# Designing a nanobody against octanoyltransferase

Target, octanoyltransferase from Pseudomonadota: MSIDVKYLGITPYESTWNKMKVFTSNRAASTQDEIWITEHEAIYTVGLNRKDFNKPLRTDIAVLPVDRGGKITYHGRGQLIIYPLIDLERYQLTIRTFVTLIEKSIVSFLSRRDIKASAKIEAPGVYIENKKIASLGLRIKNHASYHGLSMNIDMDLSPFEAIDPCGFKNLQMTQLKTFTNDVSVEAIGFEIANDIKHQLLNLK

Starting nanobody: EVQLVESGGGLVQAGESLRLSCAASGSIFNFNVLGWYRQPPGKQREGVAAIFSRNPIGYAESVKGRFAISKANAKNTVYLQMNSLRPEDTAVYYCKVSQDGTSYWGQGTQVTVSS

Predicted structure:
Amino acid sequence: MSIDVKYLGITPYESTWNKMKVFTSNRAASTQDEIWITEHEAIYTVGLNRKDFNKPLRTDIAVLPVDRGGKITYHGRGQLIIYPLIDLERYQLTIRTFVTLIEKSIVSFLSRRDIKASAKIEAPGVYIENKKIASLGLRIKNHASYHGLSMNIDMDLSPFEAIDPCGFKNLQMTQLKTFTNDVSVEAIGFEIANDIKHQLLNLK
Amino acid sequence: EVQLVESGGGLVQAGESLRLSCAASGSIFNFNVLGWYRQPPGKQREGVAAIFSRNPIGYAESVKGRFAISKANAKNTVYLQMNSLRPEDTAVYYCKVSQDGTSYWGQGTQVTVSS
């Protein structure tokens, strides 16, 4: 069974989120898996981990509660978004092993550009030194994934500072533009999504 | 690489005003966040006000309508006008500037508001 890789362009977050939920709800045994590549207009999303939530310092960007794992984060133009809509049972994957598979694809992409990066067990995501370039947050429903990864390519990083209330972390975010001039979100999206697809298909 | 020096703190009575200044040793034009934080006695440091990329301004809820952040690029200076001060505004106030994930902090200036 193949995996359909789709580029959506720039989409409103809530509309695309609703489409993922409908896709996942309507899955049957014969439904082909999909990987969506997109960018979103500026938005803060608050995941299910809301214990220590504080409102962003700024009020000009909407804040949307969502059903993915994790805490608050920011999405905006120049941030690559990949949503793998995968029936994990087909590949005998858990959420943890699927997160590791995704992180490996991002690390390999960076390694091909001579950029040393790593994943952290205690804090899902991909890091260059101590700065985060990619974040992961998934939801599993009936063994199928939705939500996914964000990777900072060539964006305004300043909105991340509005969700760090203490300033101790000092926006520990980075982006690909810092390390290379080849920063096509669409092209990079297909490269990473096809690597995820290849890894999945090699699991049988 | 960039040094920041806060000034304008001091002891005032409730209801009075202070203006904090943050002088940078280099150009602030290229920084994409300019901000003020404060650390009240015995508490964690908290954000007060910031100017973000393309000039949107954010304020902590506790200071909205009383404080105003501004900047003067020609003077490489960030300001915090603090009106209608309250005892709970007592804190060390820190200036911060940042560019693409790199931040620079001042040493802080004490503001004490007595009742």

Numbering is sequential along each chain, and residues belong to the binder unless marked as the target's. At the site, CDR2 lies against target Leu57 and Arg58, CDR1 and CDR3 meet at target Glu161, and the framework covers the target loop from Pro165 to Phe168.

All structures and binding outcomes here are predictions, with no measurements behind them. Each design is made from, and compared with, the reference: the best design so far, initially the starting nanobody. Mutations carry forward only where stated.

## CDR2 and its neighbours

Q: Do alanine 50 to glycine, phenylalanine 52 to valine, tyrosine 59 to phenylalanine and serine 98 to leucine improve binding?

A: No, predicted binding is far worse, and the binder cannot be placed reliably. Plausible costs are shrinking Phe52, which covers target Leu57, Arg58, Ser158 and Ala162, and removing the Ser98 hydroxyl that bonds to target Glu161.

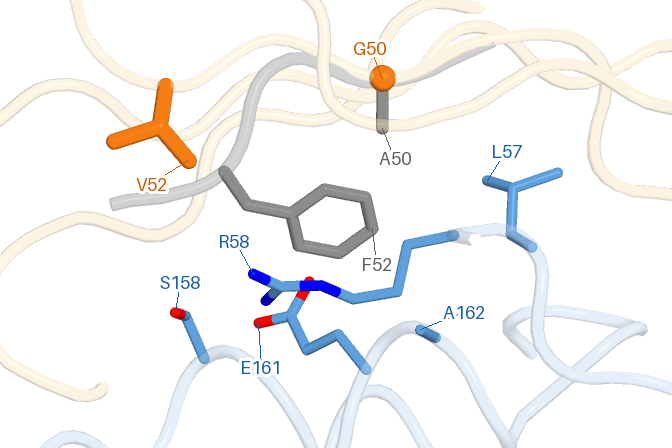
Phenylalanine 52 to valine and alanine 50 to glycine on the reference pose, with old side chains gray, new ones orange, and target Leu57, Arg58, Ser158, Glu161 and Ala162 blue. Throughout, dashed lines are the polar contacts of just the one model drawn; the text counts only contacts that most of the models share.

Q: Is serine 53 to threonine expected to enhance or reduce affinity?

A: It is expected to do neither. Threonine turns glancing contacts with target Asp156 and Ser158 into hydrogen bonds, but such bonds may only repay the cost of displacing water.

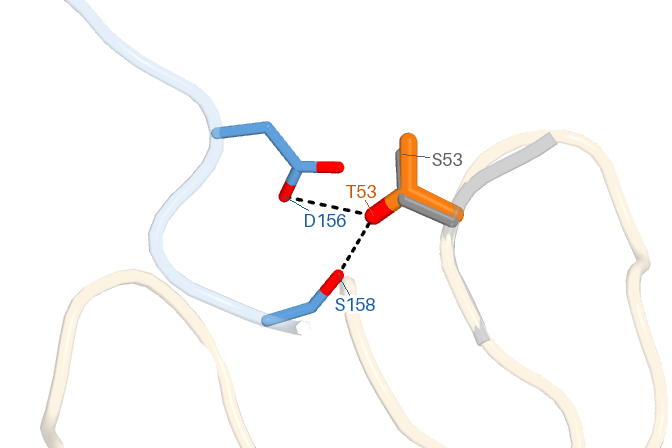
Serine 53 to threonine, beside target Asp156 and Ser158.

Q: With valine 33 to histidine and lysine 96 to asparagine, is the binder stronger or weaker than the reference?

A: Much weaker in the prediction, with no dependable pose. Val33 rests against target Ser158 and Glu161, and Lys96 forms a salt bridge with that glutamate, which neutral asparagine cannot replace.

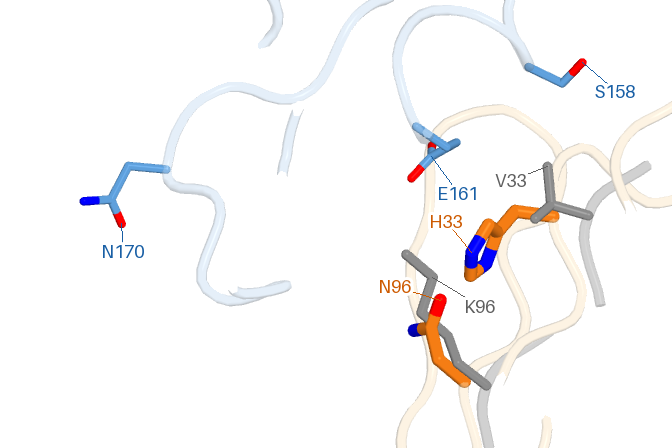
Valine 33 to histidine and lysine 96 to asparagine, near target Ser158 and Glu161.

Q: What are alanine 50 to isoleucine, phenylalanine 52 to isoleucine, glycine 101 to alanine and serine 103 to threonine likely to do to binding?

A: They are predicted to diminish it greatly. Ile50 and Ala101 gain contacts, but Ile52 keeps only target Arg58, while Tyr37 and Gly47 lose their hold on the target's Pro165 loop.

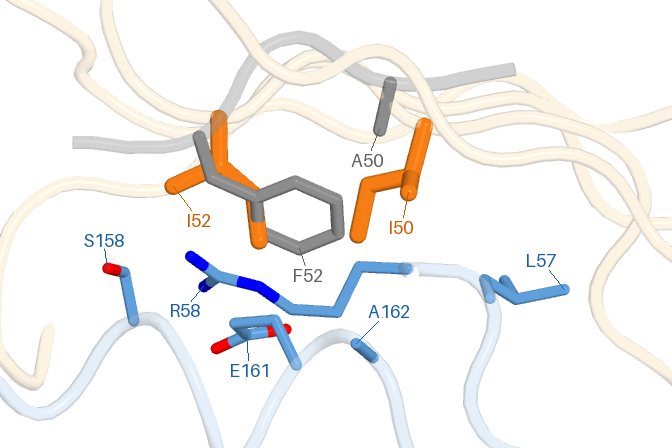
Phenylalanine 52 and alanine 50 each to isoleucine, near target Leu57, Arg58 and Glu161.

Q: Does proline 56 to valine weaken or strengthen the binder's grip?

A: It strengthens the predicted grip, and this design becomes the reference. Valine keeps the contact with target Asp60 and adds target Arg58, while Ser53 gains hydrogen bonds to target Asp156 and Ser158. Removing proline's rigid ring may let CDR2 settle.

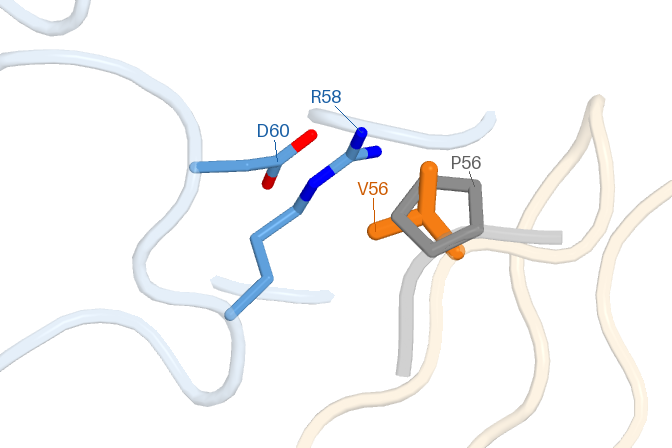
Proline 56 to valine, beside target Arg58 and Asp60.

Q: Does tyrosine 59 to glutamate improve binding?

A: No, predicted binding stays about the same. The hydrogen bond to target Leu57 joins two backbones, so it can survive a change of side chain.

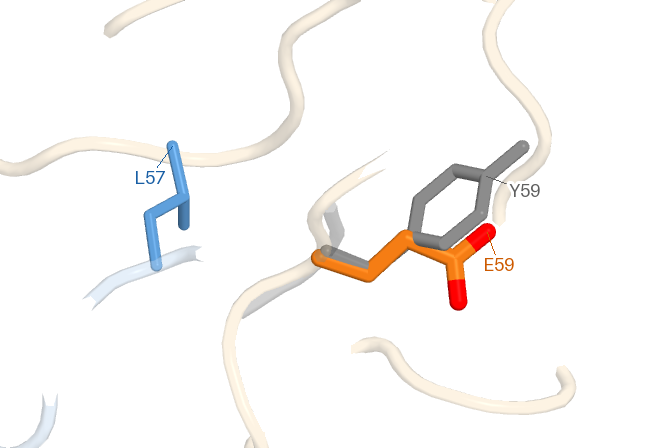
Tyrosine 59 to glutamate, beside target Leu57.

## Across the CDR loops

Q: Are asparagine 32 to aspartate, serine 98 to proline, glycine 101 to proline and serine 103 to arginine expected to enhance or reduce affinity?

A: They are expected to reduce it sharply. The prolines lose hydrogen bonds to target Glu161 and Lys131, Asp32 brings a like charge near target Asp156, and the binder shifts.

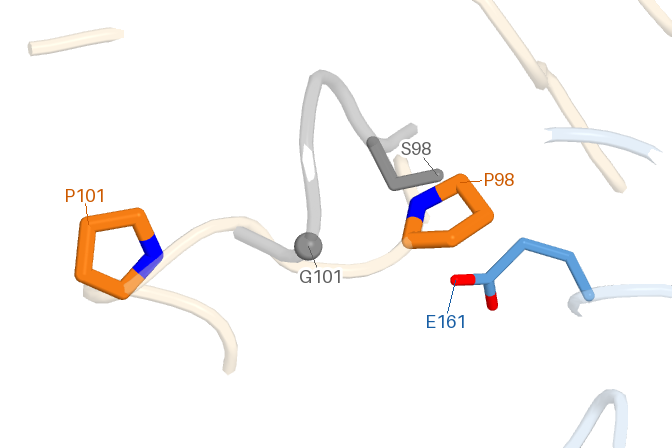
Glycine 101 and serine 98 each to proline, near target Glu161, with the old binder laid onto the new pose.

Q: Does glycine 58 to serine give a stronger or weaker binder than the reference?

A: A far weaker one, as modelled. Serine presses on target Arg58, which glycine only brushes, while Phe52 and Tyr59 lose their contacts with target Leu57. There seems to be little room for a side chain.

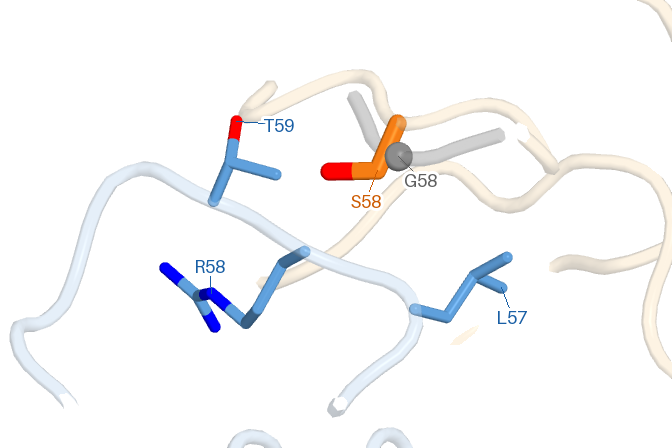
Glycine 58 to serine, beside target Leu57, Arg58 and Thr59.

Q: What are phenylalanine 52 to histidine and glycine 101 to asparagine likely to do to binding?

A: A large loss is predicted. The more polar histidine bonds to the backbone of target Leu57 but packs less widely. Ser53's hydrogen bonds disappear, as does the bond from position 101 to target Lys131.

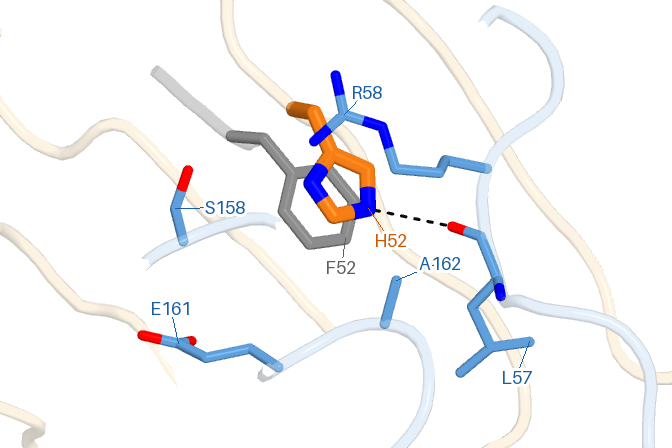
Phenylalanine 52 to histidine, near target Leu57, Arg58 and Ala162.

Q: Does glycine 58 to tryptophan weaken or strengthen the grip?

A: It greatly weakens the computed grip. Tryptophan lies against target Leu57, and Arg54 gains a salt bridge to target Asp60 but nears the positive target Arg58. As with serine, Tyr59's backbone bond breaks, again suggesting crowding.

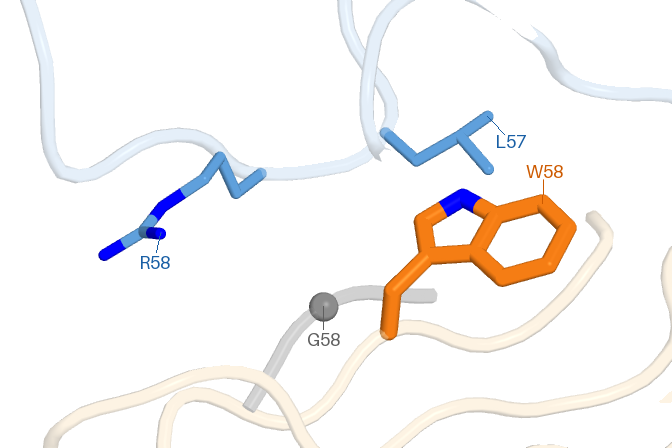
Glycine 58 to tryptophan, beside target Leu57 and Arg58.

Q: Do valine 56 to phenylalanine, tyrosine 59 to histidine, serine 98 to arginine and aspartate 100 to serine improve binding?

A: No, predicted binding falls steeply. Arg98 forms a salt bridge with target Glu161, but position 56 lets go of target Arg58, and Gly101 loses its bond to target Lys131.

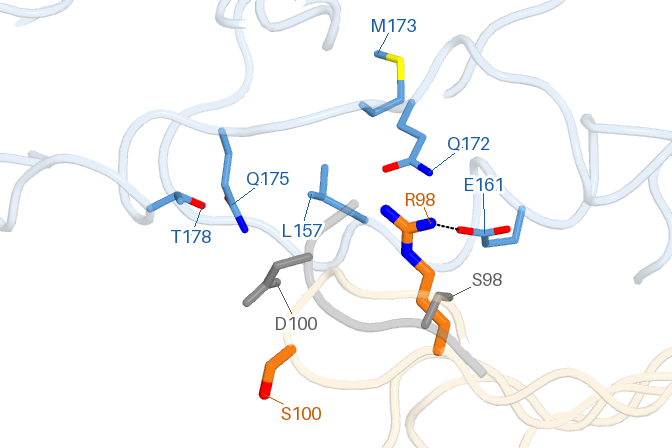
Serine 98 to arginine and aspartate 100 to serine, near target Glu161 and Gln175.

Q: Are asparagine 32 to aspartate, phenylalanine 52 to leucine, aspartate 100 to serine and threonine 102 to aspartate expected to enhance or reduce affinity?

A: A severe reduction is expected, and no trustworthy pose emerges. Losing the Phe52 ring and placing an acid near target Asp156 are possible causes.

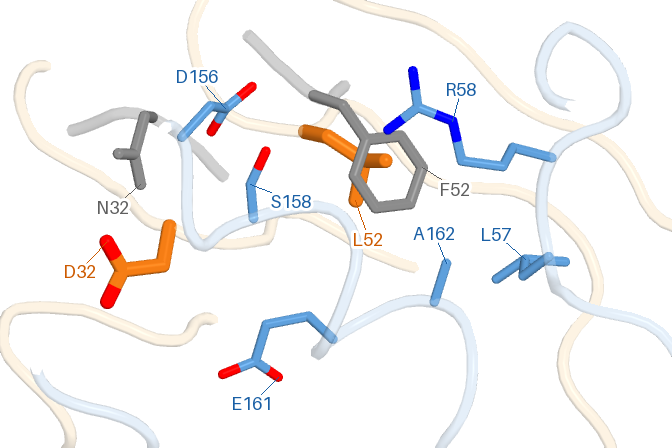
Phenylalanine 52 to leucine and asparagine 32 to aspartate, near target Leu57, Asp156 and Ser158.

Q: With valine 33 to threonine, serine 53 to histidine, glycine 58 to valine and tyrosine 59 to tryptophan, is the binder stronger or weaker?

A: It is predicted to be much weaker, and its placement is uncertain. Filling position 58 may again hurt, as may removing Ser53's hydrogen-bonding hydroxyl.

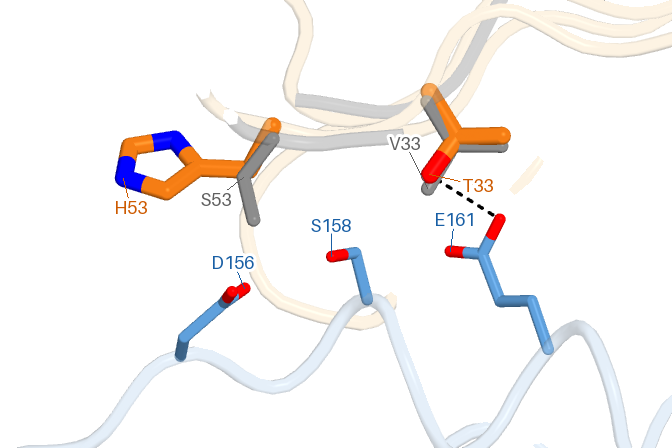
Valine 33 to threonine and serine 53 to histidine, near target Asp156, Ser158 and Glu161.

## Around target Glu161

Q: What are asparagine 30 to arginine and valine 33 to tyrosine likely to do to binding?

A: They are predicted to enhance it, and both enter the reference. Tyr33 lies against target Glu161, Asn32 takes over valine's contact with target Ser158, and Tyr37 bonds to the backbone of target Asp164. Arg30 makes no lasting contact, though neither mutation is tested alone.

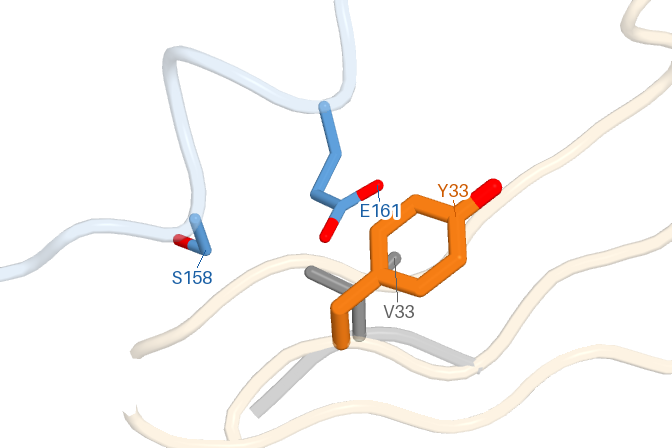
Valine 33 to tyrosine, beside target Ser158 and Glu161.

Q: Do aspartate 100 to glycine and serine 103 to asparagine weaken or strengthen the grip?

A: They weaken the modelled grip. In the reference, Asp100 and Ser103 hydrogen-bond to target Gln175 and Gln172 respectively, and neither replacement keeps its bond.

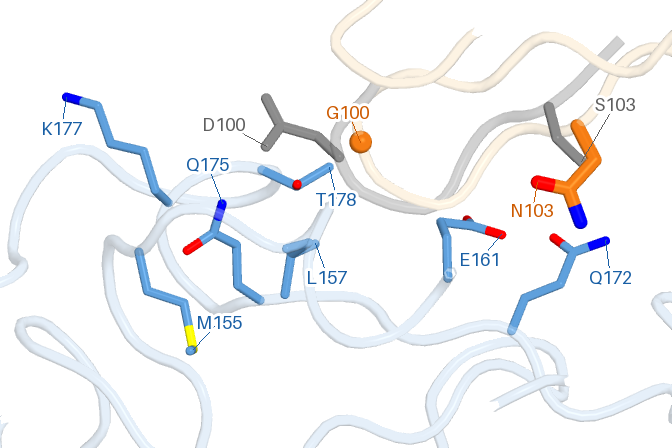
Aspartate 100 to glycine and serine 103 to asparagine, near target Gln172 and Gln175.

Q: Do serine 98 to aspartate and glycine 101 to tyrosine improve binding?

A: No, predicted binding is much worse. Asp98 trades a hydrogen bond with target Glu161 for probable repulsion. Tyr101 adds packing against target Thr178, but Asp100 loses its bond to target Gln175.

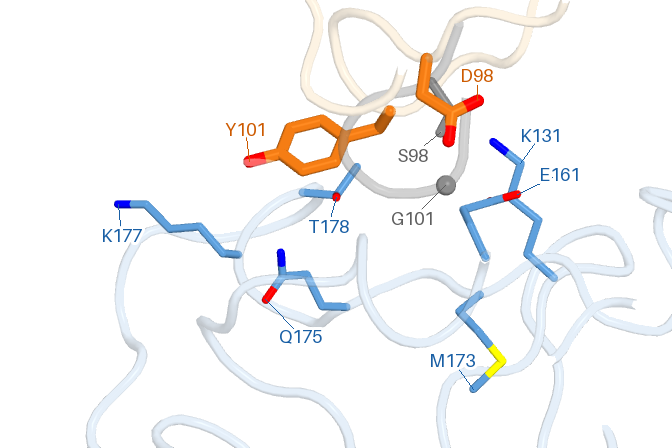
Glycine 101 to tyrosine and serine 98 to aspartate, near target Lys131, Glu161 and Thr178.

Q: Are tyrosine 33 to phenylalanine, asparagine 55 to aspartate, tyrosine 59 to valine and glutamine 99 to arginine expected to enhance or reduce affinity?

A: They are expected to enhance it, and all join the reference. Phe33 and Val59 preserve their positions' contacts, Asp55 has no stable partner, and Gly101 gains a backbone bond to target Met173. Yet Arg99 nears the like charge of target Lys177, so the contacts explain the gain only partly.

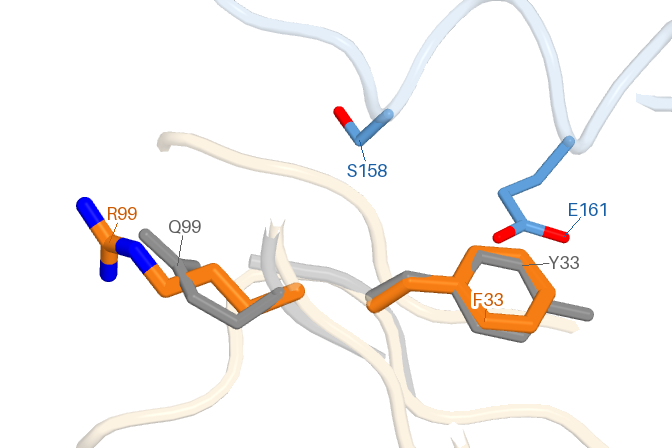
Tyrosine 33 to phenylalanine and glutamine 99 to arginine, with target Ser158 and Glu161.

Q: Does serine 98 to asparagine give a stronger or weaker binder than the reference?

A: A weaker one, by prediction. Asparagine still bonds to target Glu161, but neighbouring CDR3 residues lose hydrogen bonds to target Gln172, Met173 and Gln175. The larger side chain may displace the loop.

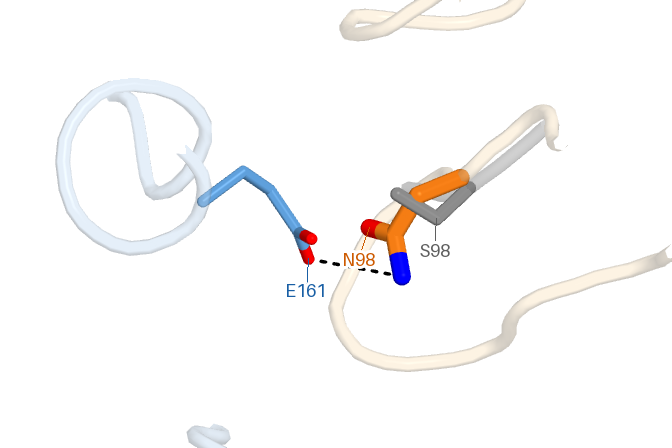
Serine 98 to asparagine, beside target Glu161.

## The whole interface

The best design is predicted to bind far better than the start, with a confidently modelled interface. Its new residues are Arg30, Phe33, Asp55, Val56, Val59 and Arg99.

Final nanobody: EVQLVESGGGLVQAGESLRLSCAASGSIFRFNFLGWYRQPPGKQREGVAAIFSRDVIGVAESVKGRFAISKANAKNTVYLQMNSLRPEDTAVYYCKVSRDGTSYWGQGTQVTVSS

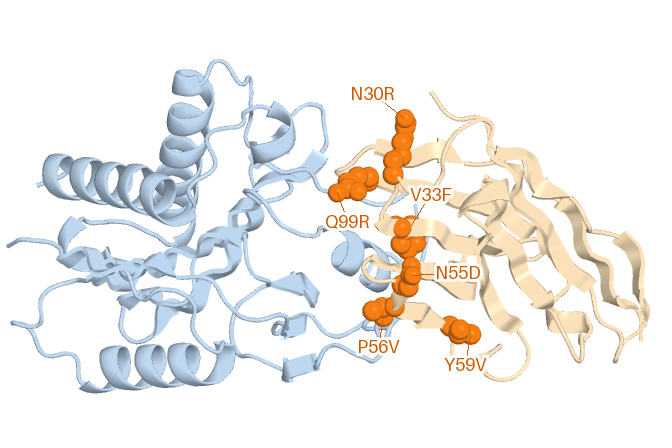
The final complex, with the target pale blue, the binder pale orange and side chains that differ from the start as orange spheres.

Around target Glu161, the predictions favor an aromatic ring at binder position 33, a positive Lys96 and a small, hydrogen-bonding Ser98. In CDR2, they favor broad packing by Phe52, a small hydroxyl side chain at 53, valine at 56 and glycine at 58. Position 59 binds through its backbone and accepts varied side chains. Asp100, Gly101 and Ser103 supply further hydrogen bonds, while the framework holds the target's Pro165 loop.

The predictions disfavor a side chain at 58, extra bulk at 98, replacing Phe52, and acids facing target Asp156 or Glu161. The evidence for those last two, and for positions 33, 96 and 100 to 103, comes only from combined mutations, so it is less certain.